The target is an Arm DNA-binding domain-containing protein from Bacteroidales.

Target sequence: MKKQFKVSYYLRSNYENKEGKNPIMVRIILDGEMVNLGSSQLSVKKSLWSNSTSRAKGRTAEAVALNASLDALTASLYELFRKHEYDDYLTAESFKSLFLTYGSKVLVQPIK

Starting antibody Fv, numbered sequentially along each chain: VH: EVQLVQSGAEVKKPGASVKVSCKASGYTFTNYNIHWVRQAPGQGLEWMGRIEPGSGATNYAQKFQGRVTMTRDTSISTAYMELSRLRSDDTAVYYCARKGFFYWGQGTLVTVSS VL: QSVLTQPPSVSEAPRQRVTISCSGSSSNLGLRNAHWYQQLPGKAPKLLIYYNRHRSAGVSDRFSGSKSGTSASLAISGLQSEDEADYYCAAYDGSLGGTVFGGGTKLTVL

Folding the sequences together gives this model.
Amino acid sequence: MKKQFKVSYYLRSNYENKEGKNPIMVRIILDGEMVNLGSSQLSVKKSLWSNSTSRAKGRTAEAVALNASLDALTASLYELFRKHEYDDYLTAESFKSLFLTYGSKVLVQPIK
Amino acid sequence: EVQLVQSGAEVKKPGASVKVSCKASGYTFTNYNIHWVRQAPGQGLEWMGRIEPGSGATNYAQKFQGRVTMTRDTSISTAYMELSRLRSDDTAVYYCARKGFFYWGQGTLVTVSS
Amino acid sequence: QSVLTQPPSVSEAPRQRVTISCSGSSSNLGLRNAHWYQQLPGKAPKLLIYYNRHRSAGVSDRFSGSKSGTSASLAISGLQSEDEADYYCAAYDGSLGGTVFGGGTKLTVL
């Protein structure tokens, strides 16, 4: 049975920026171990967020653009995983080290 | 604390088999592959293969294909490496290591002498 | 004999800097990352550097790693007597379908 790599997003609790939005944080699960990767550099109003889908609700231009940004970040994280999955050194913690060093280029820009 | 504790040293005759155990603790055993690496006296490290403890699936270095069998018992969080038809050049310290290679067993000396 | 080639030994004076080379091929270091182990006498190997340049927890910043093309390098600055050990590079090899090691380098601090 092959171990799973999953990406999920969650809102930073008890913190809102000047626009009343919560930062969207990044989490991965690799080989059954969970690690938080930090900020996606994106934010969303709590009322627009769906925890079950890890995405914004609705079809407004804002929601569509935000979800496209999260989809791009997800694809980049999977690419990093696939590039290293055969190395035998890839654990949740070593993935985090790689992401913090090499993954910053693929972080999604804030939605204007 | 993550620990890998191996079985004790063994002395074998050529043609025999040896089975080395590696008991894991401090983490979820089925989450991490277990690798086996050996080191002959005065020599370098040699990768033998790995096992996925959840599925039991294995991958062996070509040199050992046909002579090595890697197994596990998930109920006691223990991995095993069995090497058959031993030769004198199989004399080595045998290590288990967890995927990521941050954690190694203490090593098991297997001496094969006629 | 080893898939990855290292010098058998290197030596340097205390407080100086030494580098240890590791040469591979397109099927390993050319496509994959380098990892480095320190092995003290009578001890199991200890992962020192992983994914070319990342130090394991507790490893001094005197140790650094790099990779270029099919070659990798481990550098140790400010040499101390406790750095005397065997050092191994390792990488995944796509042609062999598993991890390969260098032959090891014995470091002596004179």

All structures and binding effects here are predictions from modelled interfaces, not measurements.

Q: In CDR-H1, heavy Y32 packs against target E33 and T91, while heavy N33 makes no steady contact. Would heavy Y32R/N33F lose grip on the target?

A: Yes, its predicted grip loosens. No reliable pose emerges, and either mutation could be responsible.

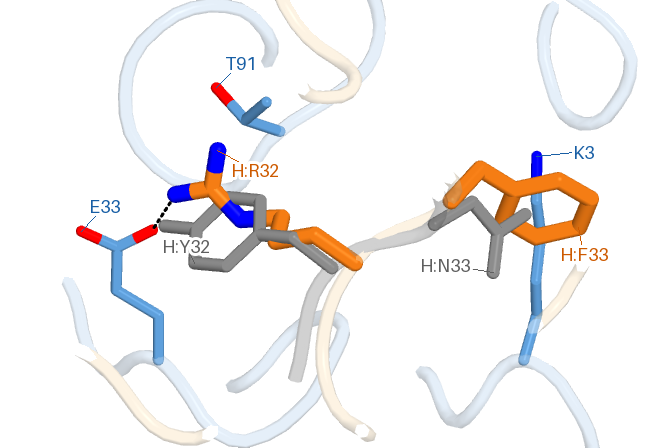
Heavy Y32R/N33F near target K3, E33 and T91, with old side chains gray, new ones orange and target residues blue. Only one of the repeated predictions is pictured each time, with dashes for its possible hydrogen bonds; the description keeps to bonds found in a majority of the models.

Q: Heavy G100 in CDR-H3 forms a backbone-to-backbone hydrogen bond with target D88. Is G100A an upgrade?

A: No, a large predicted downgrade, with no dependable pose. This close approach may need glycine's small size or backbone flexibility.

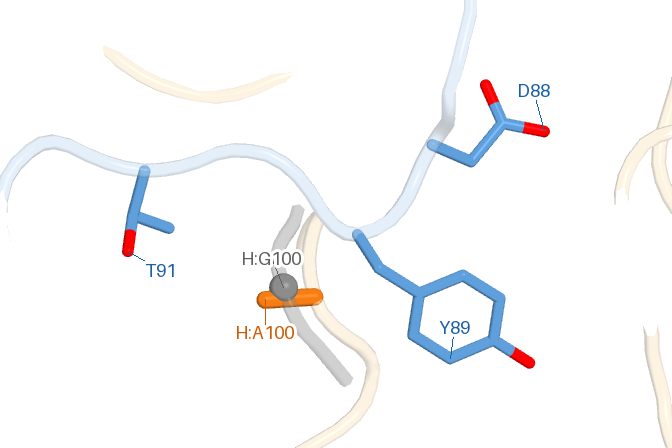
Heavy G100A with target D88, Y89 and T91.

Q: Light Y51 in CDR-L2 packs against target H84, D87, Y89, L90, S94 and L98 and hydrogen-bonds to the L90 backbone. Should I expect Y51E to leave binding intact, or change it?

A: Expect a change, much for the worse. The complex becomes uncertain, probably because glutamate replaces a broad ring with a negative charge near target D87.

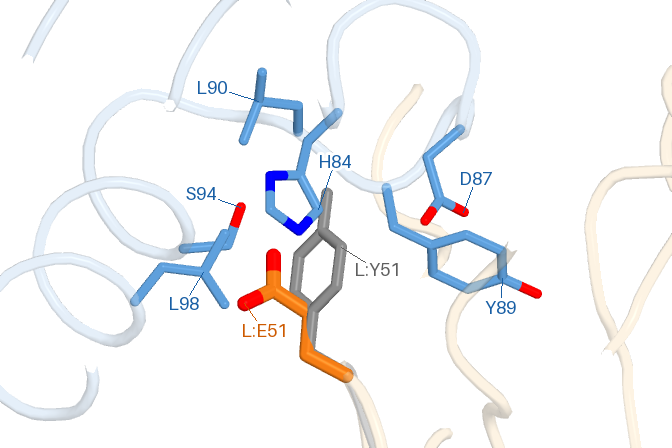
Light Y51E, laid onto the earlier pose, with target H84, D87, Y89 and L90.

Q: Does light Y51D, placing a shorter acid at that same site, weaken binding?

A: Yes, predicted binding falls sharply and the pose is unresolved. Aspartate likely shares glutamate's drawbacks, with even less reach.

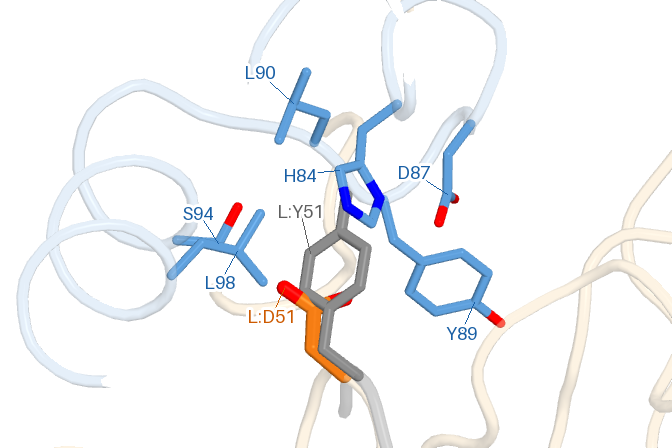
Light Y51D with target H84, D87, Y89 and L90.

Q: Heavy Y32 lies against target E33 and T91, and heavy G100 bonds to the target D88 backbone. Is heavy Y32H/G100Y worth pursuing for binding?

A: No, it is predicted to bind far worse, without a settled pose. Since even alanine is costly at heavy 100, tyrosine there is a plausible cause, though Y32H is not tested separately.

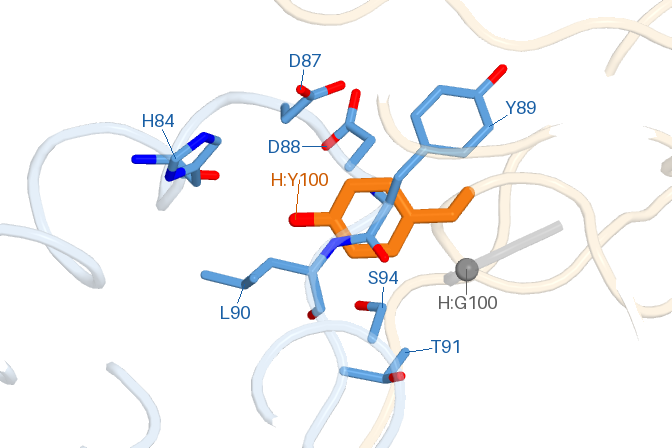
Heavy G100Y, laid onto the earlier pose, with target D88, Y89 and T91.

Q: Light Y51 nestles between the target's loop and helices, and light T99 in CDR-L3 hydrogen-bonds to target D88. Would light Y51M/T99K lose grip?

A: Yes, its modelled grip loosens greatly, leaving the placement unclear. Methionine lacks tyrosine's ring and hydroxyl, but the lysine could also contribute.

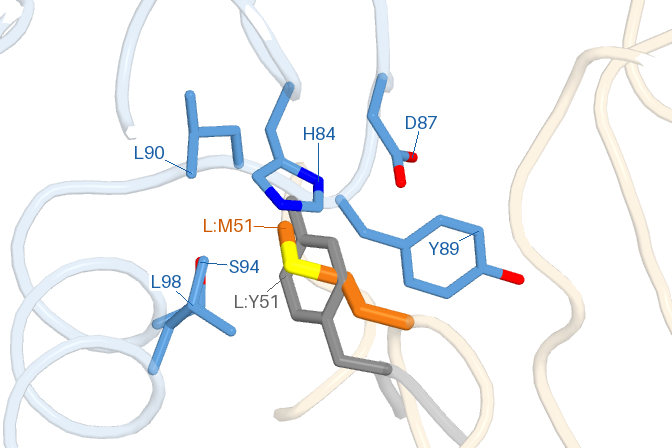
Light Y51M with target H84, Y89, L90 and L98.

Q: Heavy Y32 touches target E33 and T91, and light H35 in CDR-L1 packs against target Y89. Is heavy Y32E/light H35F an upgrade?

A: No, a steep predicted downgrade, with no trustworthy pose. Glutamate might repel target E33, or phenylalanine might crowd target Y89.

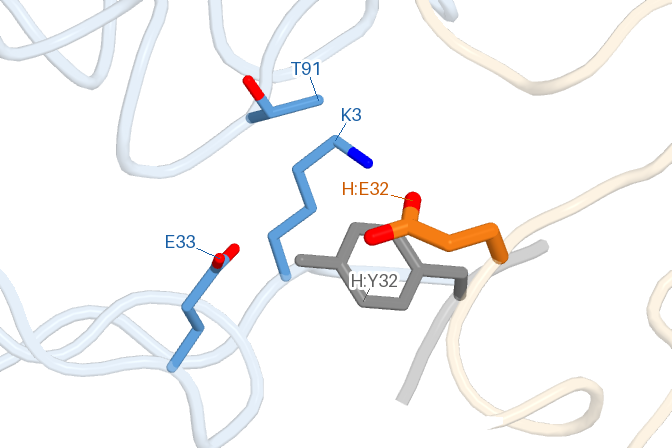
Heavy Y32E with target K3, E33 and T91.

Q: Light Y51G removes the side chain lying against target H84, Y89, L90 and their neighbours. Should I expect binding to stay intact?

A: No, expect it to become far worse, and the pose is again uncertain. Glycine adds no charge, so lost packing and hydrogen bonding may be the problem common to all the light Y51 mutants.

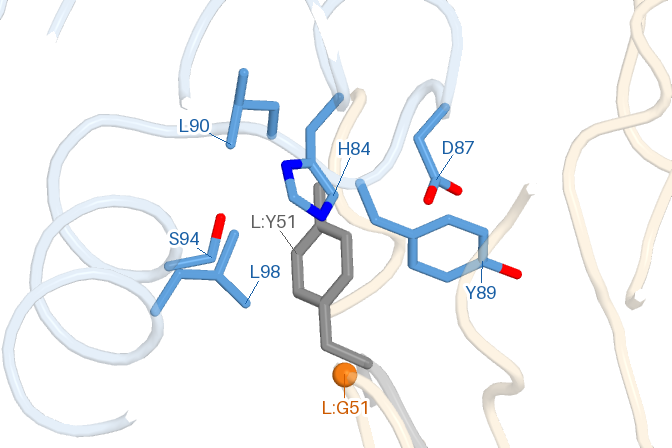
Light Y51G, laid onto the earlier pose, with target H84, Y89, L90 and L98.

Q: Heavy S55 in CDR-H2 has no steady target contact. Does S55L weaken binding?

A: No, predicted binding looks about the same, so the starting design stays. Leucine only grazes target M1, probably too lightly to matter.

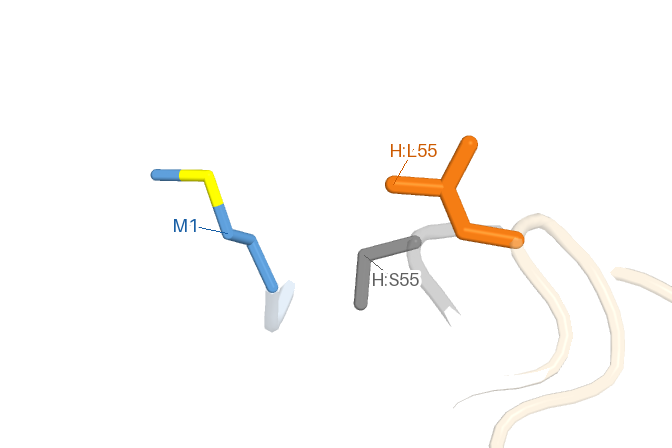
Heavy S55L with target M1.

Q: Light H35 packs against target Y89, and light Y92 in CDR-L3 against target Y86. Is light H35A/Y92V worth pursuing?

A: No, it is predicted to bind much worse and finds no convincing pose. Losing two rings likely strips packing from the target loop, though their shares are unknown.

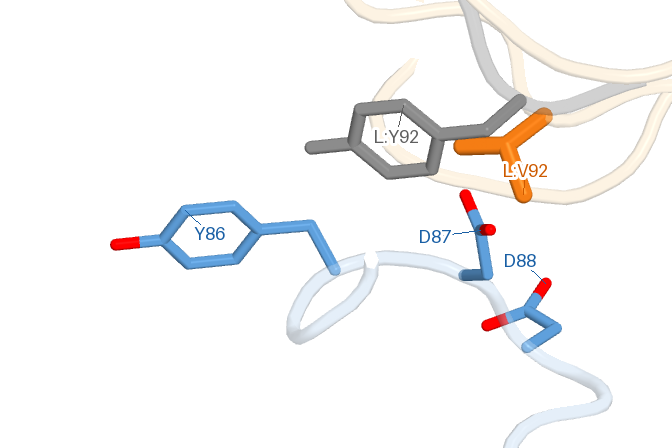
Light Y92V with target Y86, D87 and D88.

Q: Heavy S55 makes no steady contact, and light R32 in CDR-L1 just brushes target K83. Would heavy S55K/light R32Q lose grip?

A: Yes, its predicted grip loosens. Neither new residue steadily touches the target, so the contacts do not explain the loss.

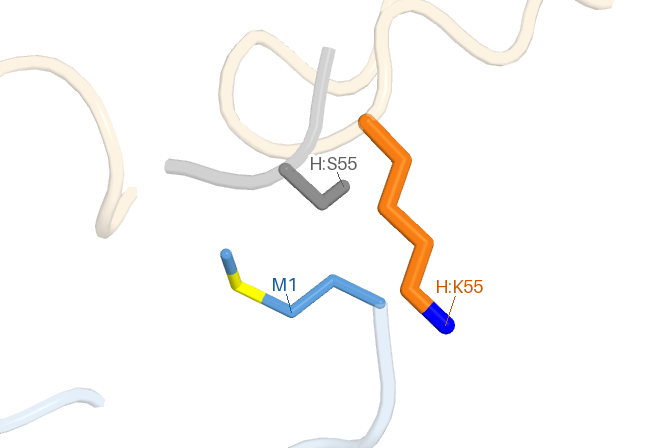
Heavy S55K with target M1.

Q: Heavy K99 in CDR-H3 forms a salt bridge with target D31, packs against target D88 and hydrogen-bonds to the target L90 backbone. Is K99S an upgrade?

A: No, a major predicted downgrade, with the pose left in doubt. Serine presumably lacks the reach and positive charge that suit this acidic patch.

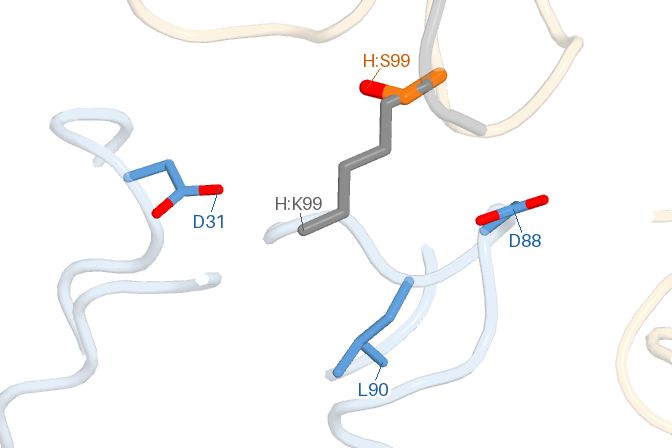
Heavy K99S with target D31, D88 and L90.

Q: Heavy N31 in CDR-H1 packs against target D31 and hydrogen-bonds to its backbone, while light A90 in CDR-L3 grazes target Y89. Should I expect heavy N31L/light A90L to leave binding intact?

A: No, expect a large change for the worse, with no clear pose. Leucine's side chain cannot hydrogen-bond at heavy 31 and may be too bulky at light 90, so either could matter.

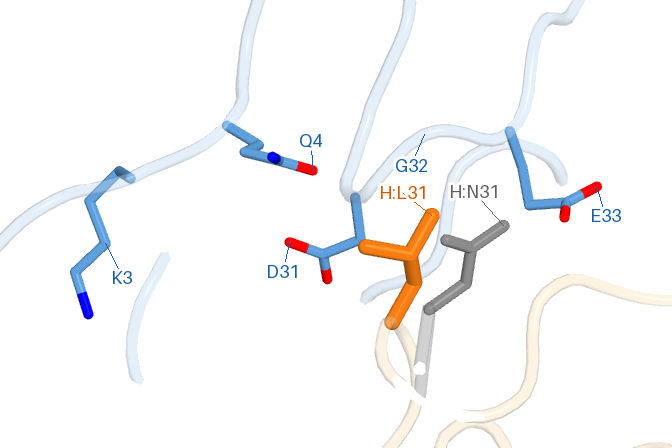
Heavy N31L with target D31, G32 and E33.

Q: Light H54 in CDR-L2 packs against target S97 and T101, while light G94 in CDR-L3 has no steady contact. Does light H54F/G94S weaken binding?

A: No, it strengthens predicted binding, and this mutant becomes the best design so far. Light F54 keeps both contacts and adds target L98 and Y102, while light S94 stays clear of the target. A hydrophobic ring on this helix is the likelier explanation, although neither mutation is tested alone.

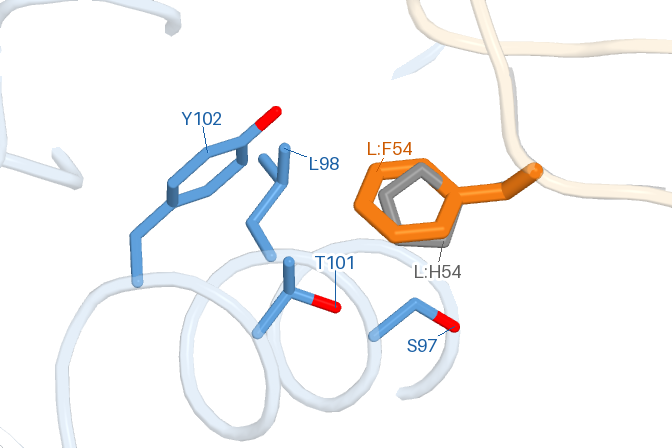
Light H54F with target S97, L98, T101 and Y102.

Q: In the best design so far, heavy Y32 packs against target E33. Is Y32I worth pursuing?

A: Yes, it is predicted to bind far better and is carried forward. Isoleucine still packs against target E33, which gains a salt bridge with heavy R98, and light Y92 now touches target D87. A compact, nonpolar side chain may leave room for that bridge. The earlier arginine, histidine and glutamate here were all polar and came with second mutations.

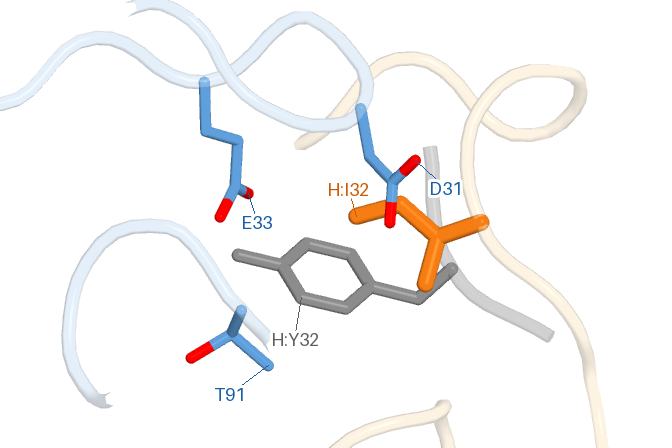
Heavy Y32I with target D31, E33 and T91.

Q: Heavy E52 in CDR-H2 has no steady target contact. Would E52R lose grip?

A: No, its predicted grip stays about the same, and the mutant is not adopted. The arginine finds no steady partner either, which may be why reversing the charge matters little. Heavy K99 loses its hydrogen bond to the target L90 backbone at no evident cost.

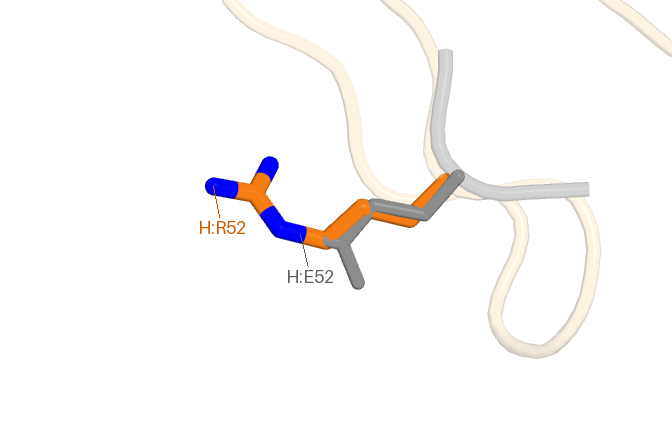
Heavy E52R, with no target residue close enough to be drawn.

Q: Heavy E52 sits clear of the target, and light G98 in CDR-L3 lightly touches target D88. Is heavy E52R/light G98P an upgrade?

A: Yes, a predicted upgrade, and both mutations join the best design so far. Light P98 packs against target D88, heavy N33 and H35 gain hydrogen bonds to it, and light T99 switches its bond from target D88 to Y89. The bond from heavy K99 to target L90 and the contact of light Y92 with target D87 disappear. Heavy R52 still has no steady contact and was neutral alone, so the gain points to proline, which may stiffen CDR-L3 against the target loop.

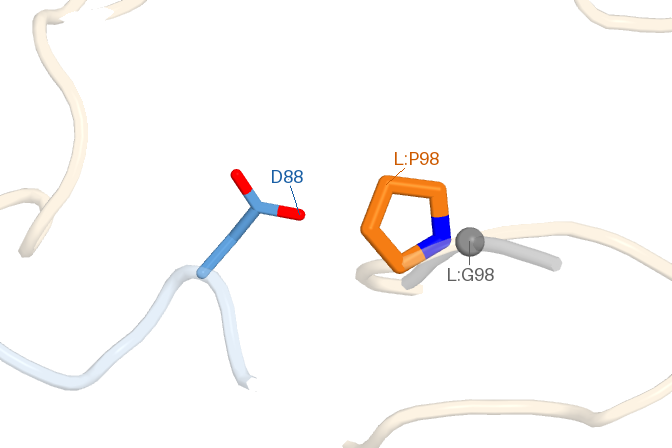
Light G98P with target D88.

Q: Heavy K99 forms a salt bridge with target D31 and packs against target D88, while light Y92 now has no steady contact. Should I expect heavy K99D/light Y92L to leave binding intact?

A: No, expect it to worsen, so neither mutation is kept. Heavy D99 pairs with target K3 and still touches target D88, but sits near the like charges of target D31 and D88. Light L92 packs against target D87, heavy N31 bonds to the target D31 backbone, and heavy R52 reaches target M1 and forms a salt bridge with target D31. However, target D88 loses its hydrogen bond with heavy H35 and its packing with heavy F101 and light P98. Repulsion probably unsettles this cluster, though Y92L may contribute.

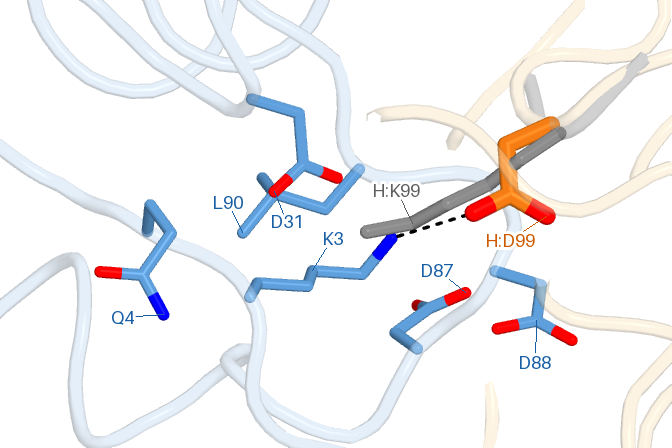
Heavy K99D with target K3, D31 and D88.

The best design overall carries heavy Y32I/E52R and light H54F/G94S/G98P. It has a confidently modelled interface and is predicted to bind far better than the start.

Final sequence: VH: EVQLVQSGAEVKKPGASVKVSCKASGYTFTNINIHWVRQAPGQGLEWMGRIRPGSGATNYAQKFQGRVTMTRDTSISTAYMELSRLRSDDTAVYYCARKGFFYWGQGTLVTVSS VL: QSVLTQPPSVSEAPRQRVTISCSGSSSNLGLRNAHWYQQLPGKAPKLLIYYNRFRSAGVSDRFSGSKSGTSASLAISGLQSEDEADYYCAAYDSSLGPTVFGGGTKLTVL

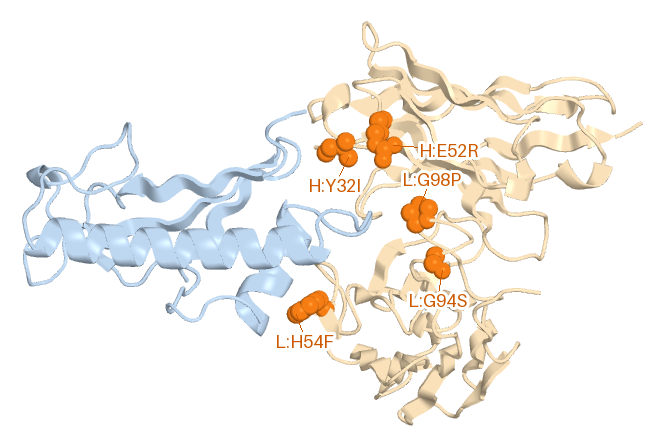
The final complex, with the target pale blue, the binder pale orange and side chains that differ from the start as orange spheres.

The predictions favor a binder that closely surrounds target D88 and Y89. Target D88 takes a salt bridge from heavy R50, hydrogen bonds from heavy N33 and H35, a backbone bond from heavy G100 and packing from light P98. Target Y89 is held by the rings of heavy F101 and light H35, Y37 and Y51, with hydrogen bonds from light Y37 and T99.

On the target's helical surface they favor aromatics: tyrosine at light 51, tyrosine at light 50 against target S94 and S97, and probably phenylalanine at light 54. Target D31 and E33 suit the positive charges of heavy K99 and R98, with a compact hydrophobic residue at heavy 32.

They argue against adding a side chain at heavy 100, putting a small or acidic residue at light 51, or giving up the lysine at heavy 99. Single mutations at the peripheral heavy positions 52 and 55 bring no predicted gain.